# An antibody against a stress-response barrel, swap by swap

An arginine stood out on this target, at the start of a strand and within reach of an antibody's first light-chain loop. It belonged to a stress-response A/B barrel domain-containing protein from Hyphomicrobiales, and the binder was an antibody Fv. Every structure and every verdict on binding here was predicted, not measured.

Target sequence: MIRHIVFFTAKDEAGIDQIVEGLSILTSIPYARRLEIALNRKSDQLGNDIDVVVYGEFDSESDLAAYKSHDLYREAIRRVRPLRELRLAADYEPSTDVHFAGTSGVGQIARPRRPPGRG

Starting Fv: VH: QVQLQQSGPRLVRPSQTLSLTCAISGDSIDKIGLTWSWIRQSPSRGLEWLGRTIAFVGGYNDYAVSVKSRITVNPDTSRNQFTLQLNSVTPEDTALYYCARINGANGRSGVAFDYWGQGTLVTVSS VL: QSALTQPASVSGSPGQSITISCTGTSSDIGRYNHVSWYQQHPDKAPKVLLYEVSKRASGVSSRFSGSKSGNTASLTISGLQAEDQADYHCSSYEPNVLSVFGGGTKLTVL

Computed backbone of the complex, before any changes:
């Protein structure tokens, strides 16, 4: 399963509702196991720049590709692009992309330390 | 209140075209996020989805494979209605026909038919 | 494409609980959380009861609940009442048909 997350910022705060409306076209596209469009709650203490979130779940890369190549996807882009400033996207597989080291299964991300140079 | 009101002939001869109309009140057919479907019901096949139109994208349509070669669904935004045309009918097309709506405007994938028309029993016979 | 399998009929007495099954495949019920249930009284259009497996439509009694496991979805009606006597249909999302329906289940309240 692939989780597809897209963040949008609006050029103008007054356009945020129009971005949500345009993105709701995406809910008519087949292929997603689940798809949601929502406003950022803006409750984080460190950063609240994102205005709108799209969250999608797809069983395979072929389903995600079919979703992105759909005519309705292009229509959503056409309506949103003049209104949005930034679009940031991430795709990941939750169970295979994280390795936990030295924990009892709590969701921490372990990274290999860079080995010290041995001349 | 959203209401879907159906109209159209109840008797159609084999090889002719079945035509039905679904008129919408209490909402706009081209509201973004709404999709509009035709579904039929018969004792032999139960409920069967036939096709949909997405009026807010200029009439984007999807059709069930079983009828794809014979079906057309058209929105008419000026009259706030949509139609079903099913060509070359046979007695196997005898069924109770419904129009129905899926609402995806709340930011979730539309998954359920929340409003239905009253149904039109169409008999195909000579 | 794929038909969903429901029992043809179920029955129960007032006050009892009954469960109606809806079995599909890994291409529909097993893959998507877009399962819905409809109640249909004689000579009436279907009325949505549940969507997204377990969420109740507006105005639907909490006596109606839903779940799924693997390729099988279930509708449970608790506290059975005479007005629950009706046909019940399940449906699931499927990319090629957009909605596939079960054959329907006639519920008789004895």
């Amino acid at each position: 399963m692939i989780r597809h997350i897209v963040f949008f910022t609006a050029k103008d705060e007054a356009g945020i509702d129009q971005i949500v409306e345009g993105l709701s076209i995406l809910t008519s596209i087949p292929y997603a196991r689940r798809l949601e469009i929502a406003l950022n709650r803006k409750s984080d203490q460190l950063g609240n720049d994102i205005d709108v979130v799209v969250y999608g779940e797809f069983d395979s890369e072929s389903d995600l590709a079919a979703y992105k190549s759909h005519d309705l996807y292009r229509e959503a882009i056409r309506r949103v692009r003049p209104l949005r400033e930034l679009r940031l996207a991430a795709d990941y597989e939750p169970s295979t992309d994280v390795h936990f080291a030295g924990t009892s299964g709590v969701g921490q991300i372990a990274r290999p330390r860079r080995p010290p140079g041995r001349g | 209140q959203v209401q879907l009101q159906q109209s159209g002939p109840r008797l159609v001869r084999p090889s002719q075209t079945l035509s039905l109309t679904c008129a919408i009140s209490g909402d706009s057919i081209d509201k973004i996020g709404l999709t509009w479907s035709w579904i039929r019901q018969s004792p032999s096949r139960g409920l069967e989805w036939l096709g949909r139109t997405i009026a807010f994208v200029g009439g984007y349509n999807d059709y069930a494979v079983s009828v794809k070669s014979r079906i057309t669904v058209n929105p008419d935004t000026s009259r706030n209605q949509f139609t079903l045309q099913l060509n070359s009918v046979t007695p196997e097309d005898t069924a109770l026909y419904y129009c129905a709506r899926i609402n995806g405007a709340n930011g979730r994938s539309g998954v359920a038919f929340d409003y239905w028309g009253q149904g039109t029993l169409v008999t195909v016979s000579s | 494409q794929s038909a969903l399998t429901q029992p043809a009929s179920v029955s129960g007495s007032p006050g009892q609980s009954i469960t109606i099954s809806c079995t599909g495949t890994s291409s529909d019920i097993g893959r998507y959380n877009h399962v819905s249930w409809y109640q249909q009284h004689p000579d009436k259009a279907p009325k949505v009861l549940l969507y997204e497996v377990s969420k109740r439509a507006s105005g639907v009694s909490s006596r109606f609940s839903g779940s799924k496991s693997g390729n099988t979805a279930s509708l449970t009606i608790s506290g059975l009442q005479a007005e629950d006597q009706a046909d019940y249909h399940c449906s699931s999302y499927e990319p090629n048909v957009l909605s596939v329906f079960g054959g329907g289940t006639k519920l008789t309240v004895l």

H: and L: mark the binder's heavy and light chains, and target residues have no prefix. Numbering is sequential along each chain. A script chose the swaps and applied them to the current lead, the best design so far.

## The heavy-chain loops and the Pro30 patch

Step 1 combined H:I32Y/H:G104L/H:S109W and was computed to be strongly unfavorable. In the starting design, H:Ile32 of CDR-H1 rested on Glu21, while in CDR-H3, H:Gly104 grazed Ser24 and Thr27 and H:Ser109 paired its backbone with Leu35. The bulkier variant could not be placed reliably, and no single swap could be blamed.

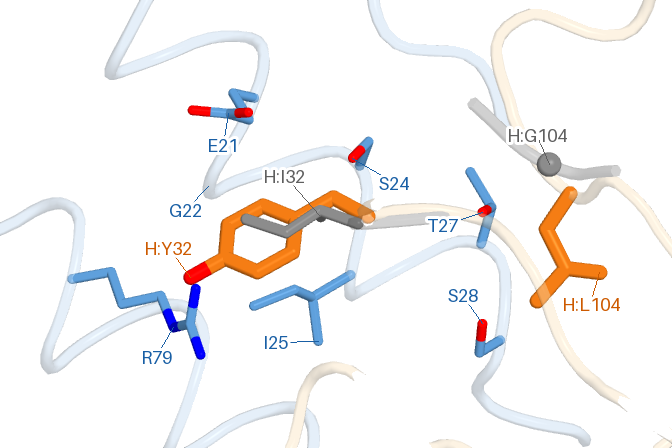
H:I32Y/H:G104L overlaid on the earlier pose near Glu21, Ser24 and Thr27, with old side chains gray, new ones orange and target residues blue. The close-ups each come from a single predicted structure, whose polar contacts are dashed; some don't hold up in repeat predictions, and the text doesn't count them.

Step 2, H:R52L, underperformed the start by a wide margin in silico. This CDR-H2 arginine had hydrogen-bonded to the Ser28 backbone. A leucine side chain cannot do that, which may explain why no dependable pose emerged.

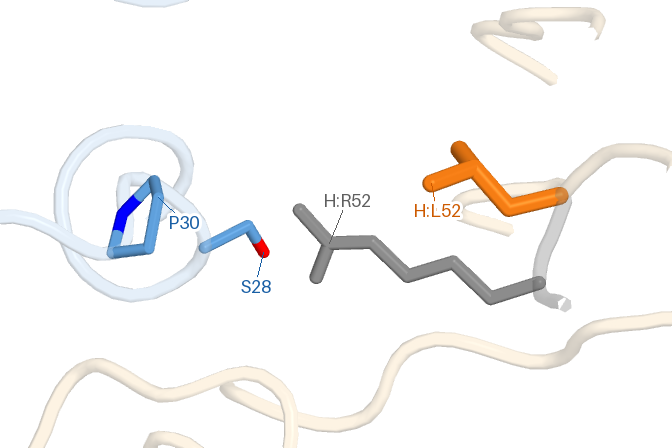
H:R52L beside Ser28 and Pro30.

In step 3, L:L98K was computed to be highly unfavorable. L:Leu98 of CDR-L3 had lain against Pro30. The lysine's position was uncertain, but a charge probably suited that nonpolar ring poorly.

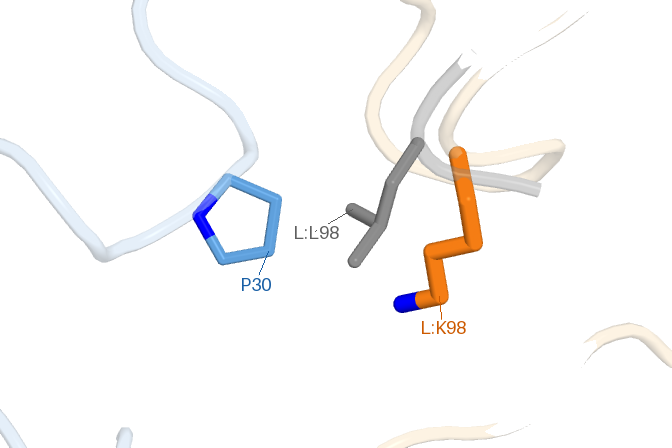
L:L98K overlaid on the earlier pose beside Pro30.

H:G104V, in step 4, underperformed in silico. Glycine had only skimmed Ser24 and Thr27, and valine gave no trustworthy model. The loop may have needed glycine's small size or backbone freedom.

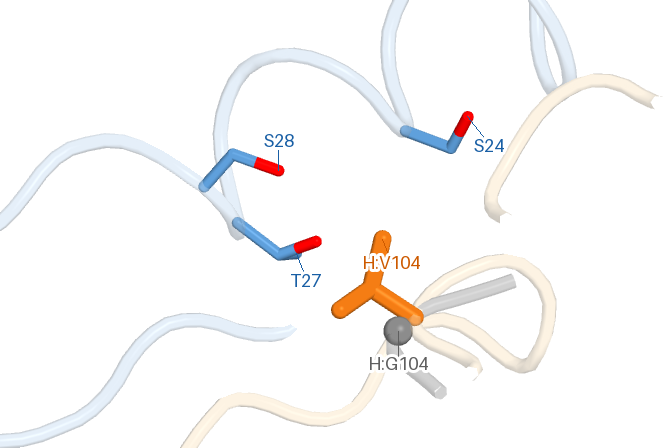
H:G104V near Ser24, Thr27 and Ser28.

## Along the target's backbone, from Ser28 to Leu35

Step 5 tried L:Y32W, which was computed to be very unfavorable. The CDR-L1 tyrosine had nestled against Ala32 and Arg33. Tryptophan's larger ring may not have fitted, though the complex was too uncertain to show this.

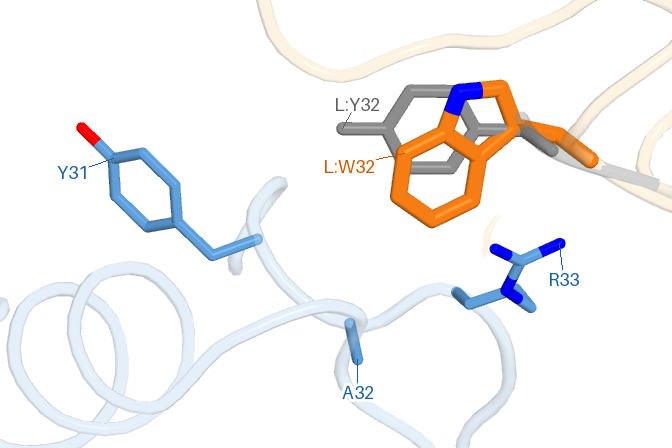
L:Y32W beside Tyr31, Ala32 and Arg33.

With H:S109R, step 6 underperformed in silico. Serine had shared a main-chain hydrogen bond with Leu35, and the variant lacked a reliable pose. Arginine has the same backbone groups, so its long side chain was the likelier obstacle.

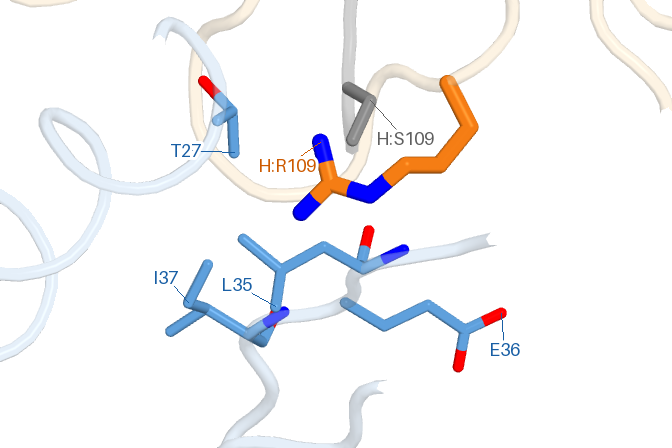
H:S109R overlaid on the earlier pose near Thr27, Leu35, Glu36 and Ile37.

Step 7, H:R52S, was computed to be sharply unfavorable, leaving the start as the current lead. No convincing complex emerged. Serine can donate a hydrogen bond but is short, suggesting that the link to Ser28 needed arginine's reach as well as its polarity.

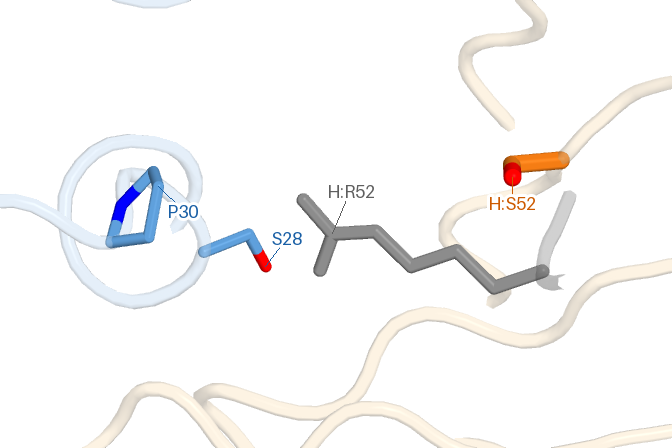
H:R52S beside Ser28 and Pro30.

## Around Ile25, Thr27 and Arg33

Step 8 paired H:F56Y/L:N33D, outperformed the start in silico and became the current lead. H:Tyr56 in CDR-H2 kept phenylalanine's contact with Ile25 and its backbone hydrogen bond to Arg79. In CDR-L1, asparagine had hardly reached Arg33, whereas L:Asp33 paired backbones with it and formed salt bridges to Arg33 and Arg34. L:Gly30 also took over a backbone bond to Arg33 from L:Arg31. The new charge pairing plausibly outweighed repulsion from nearby Glu57, but neither swap was tested alone.

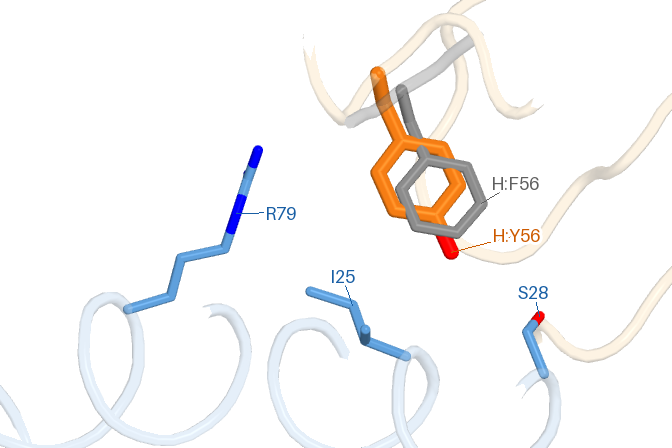
H:F56Y with Ile25, Ser28 and Arg79.

In step 9, H:G104R/L:H34F greatly underperformed the current lead in silico. The H:Gly104 backbone had by now been bonding to Thr27, while L:His34 of CDR-L1 brushed Ala32, Arg33 and Arg34. The variant had no credible pose. Losing the glycine fitted the earlier pattern, although the phenylalanine could also have contributed.

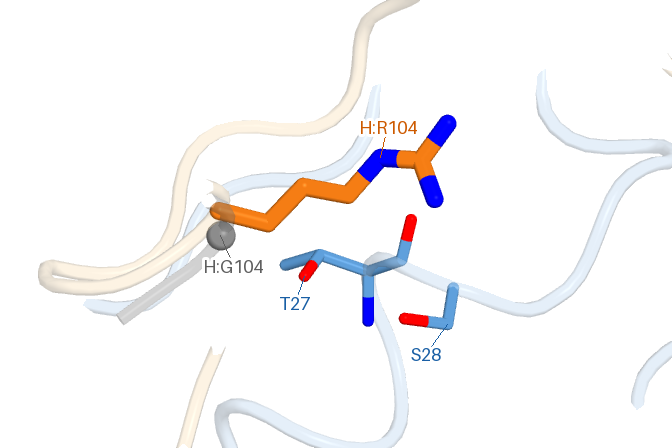
H:G104R near Thr27 and Ser28.

Step 10, H:S109N, was computed to be roughly neutral and was not kept. Asparagine preserved serine's contacts with Thr27 and Leu35, touched Arg34 and bonded to the Ala32 backbone. Elsewhere, L:Asp33 lost its backbone pairing with Arg33, so gains and losses may have cancelled.

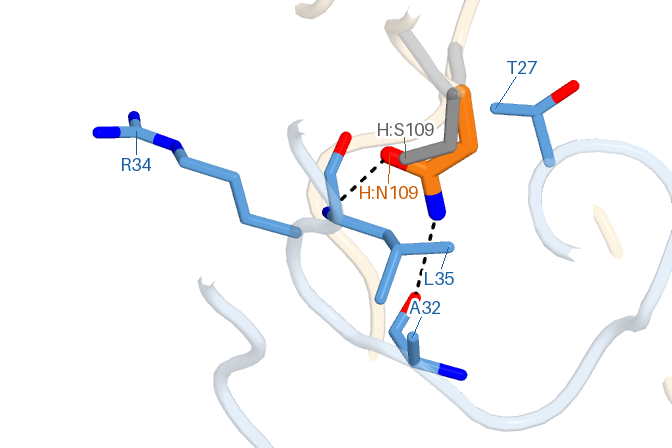
H:S109N among Thr27, Ala32, Arg34 and Leu35.

## The helices bearing Leu72 and Ser24

H:I54L, in step 11, was computed to be favorable and was carried forward. Both isomers leaned on Leu72 from CDR-H2. Leucine's shape may have fitted better, but the contacts did not explain the gain: salt bridges from H:Arg108 to Glu36 and from L:Asp33 to Arg34 actually disappeared.

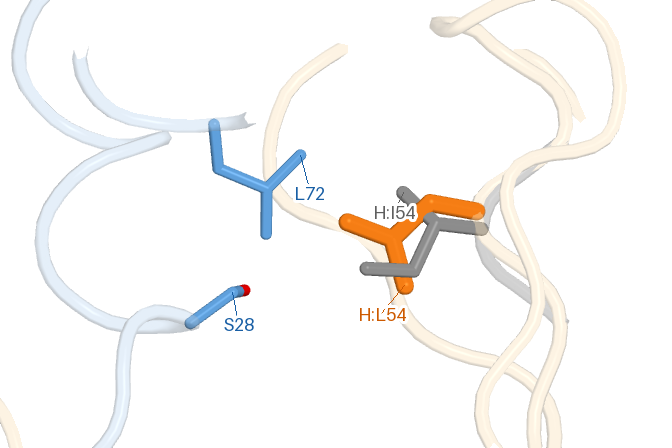
H:I54L with Ser28 and Leu72.

Step 12 introduced H:I32A/H:G33F/L:K55E, which outperformed the current lead in silico and replaced it. In CDR-H1, H:Ala32 kept Glu21 but gave up Ile25 and Arg79, while H:Tyr56 gained contacts with Glu21 and Arg79. Where glycine had scarcely met Ser24, H:Phe33 covered Val20 and Ser24 and bonded to the latter through its backbone. The CDR-L2 swap removed a positive charge near Arg34, though L:Glu55 found no lasting partner. Better packing and less repulsion were both plausible, and their shares could not be separated.

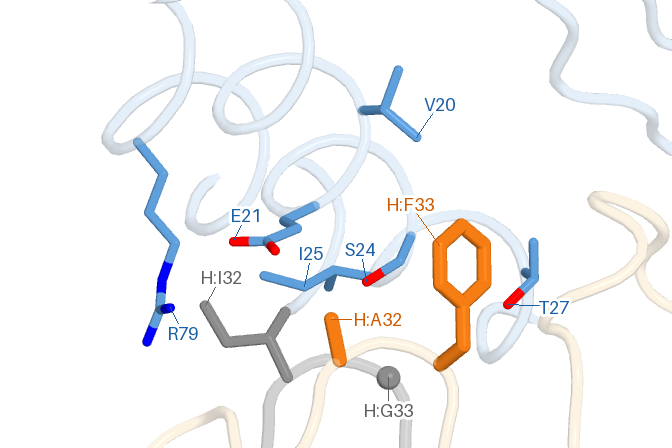
H:I32A/H:G33F near Val20, Glu21, Ser24, Ile25 and Arg79.

## The Leu35 strand and the loops under the light chain

Step 13 applied H:S109R to this newer background, where it was computed to be unfavorable and was dropped. Serine had touched Thr27 and held the Leu35 backbone through both main chain and side chain. Arginine made no stable contact, and backbone bonds from H:Gly107 to Ile37 and from L:Gly30 and L:Asp33 to Arg33 vanished, suggesting a disturbance along the whole strand.

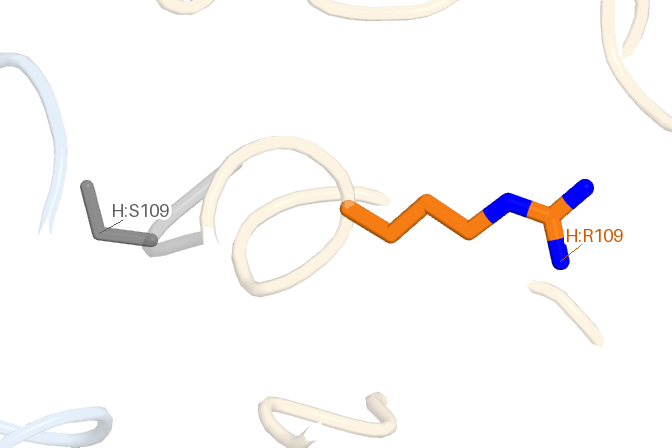
H:S109R, with the old binder overlaid on the new pose.

In step 14, L:Y93F outperformed the current lead in silico and was kept. Either ring sat against Pro30 from CDR-L3. Tyrosine's initial hydrogen bond to the Tyr31 backbone was already gone, so shedding an idle hydroxyl may have made the ring easier to bury. H:Arg108 also regained its salt bridge with Glu36.

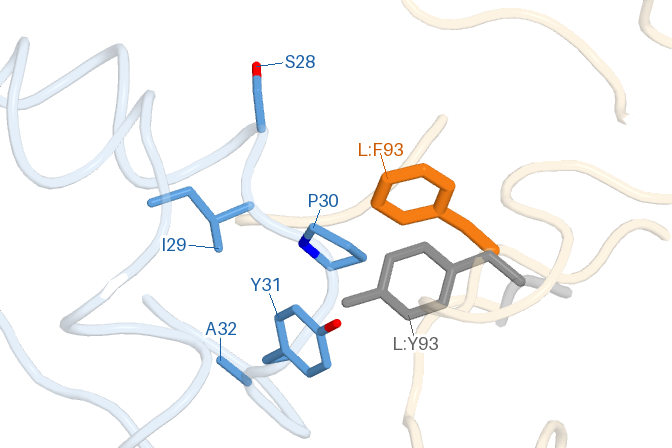
L:Y93F beside Pro30 and Tyr31.

Step 15, L:R31N/L:F93W, came out about level in silico and was not adopted. In CDR-L1, asparagine retained arginine's contacts with Arg33 and Asp59 but lost the Ser60 hydrogen bond and Asp63 salt bridge. Tryptophan spread beyond Pro30 onto Ser28 and Ile29. The swaps may have offset each other, or each may have mattered little.

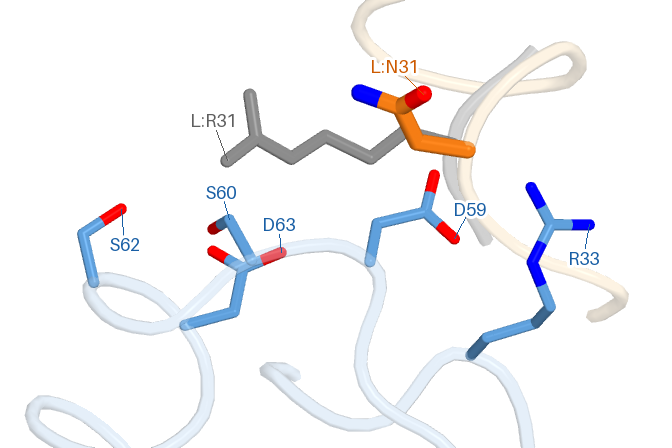
L:R31N near Arg33, Asp59, Ser60 and Asp63.

## The interface as a whole

The best design came from step 14 and far outperformed the start in silico, with a confidently predicted interface. It carried H:I32A/H:G33F/H:I54L/H:F56Y/L:N33D/L:K55E/L:Y93F.

Final Fv: VH: QVQLQQSGPRLVRPSQTLSLTCAISGDSIDKAFLTWSWIRQSPSRGLEWLGRTLAYVGGYNDYAVSVKSRITVNPDTSRNQFTLQLNSVTPEDTALYYCARINGANGRSGVAFDYWGQGTLVTVSS VL: QSALTQPASVSGSPGQSITISCTGTSSDIGRYDHVSWYQQHPDKAPKVLLYEVSERASGVSSRFSGSKSGNTASLTISGLQAEDQADYHCSSFEPNVLSVFGGGTKLTVL

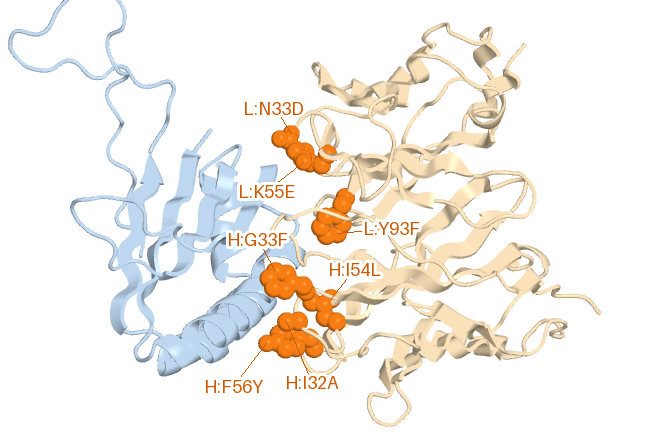
The final complex, with the target pale blue, the binder pale orange and side chains that differ from the start as orange spheres.

The predictions favored a binder that hydrogen-bonded to the target's backbone, with H:Arg52 reaching Ser28, H:Gly107 pairing with Ile37 and a compact polar residue, H:Ser109 or H:Asn109, against Leu35. They favored nonpolar cover around those bonds: H:Leu54 on Leu72, and L:Phe93 and L:Leu98 on Pro30. On the evidence of combined swaps only, they also preferred the aromatic H:Phe33 and H:Tyr56 along the Val20 to Ile25 helix, and acidic light-chain residues near Arg33 and Arg34.

The changes to avoid, as modelled, were replacing H:Arg52 with something shorter, adding a bulky side chain at H:Gly104, enlarging L:Tyr32 to tryptophan, and putting a long, positive residue in place of H:Ser109 or L:Leu98.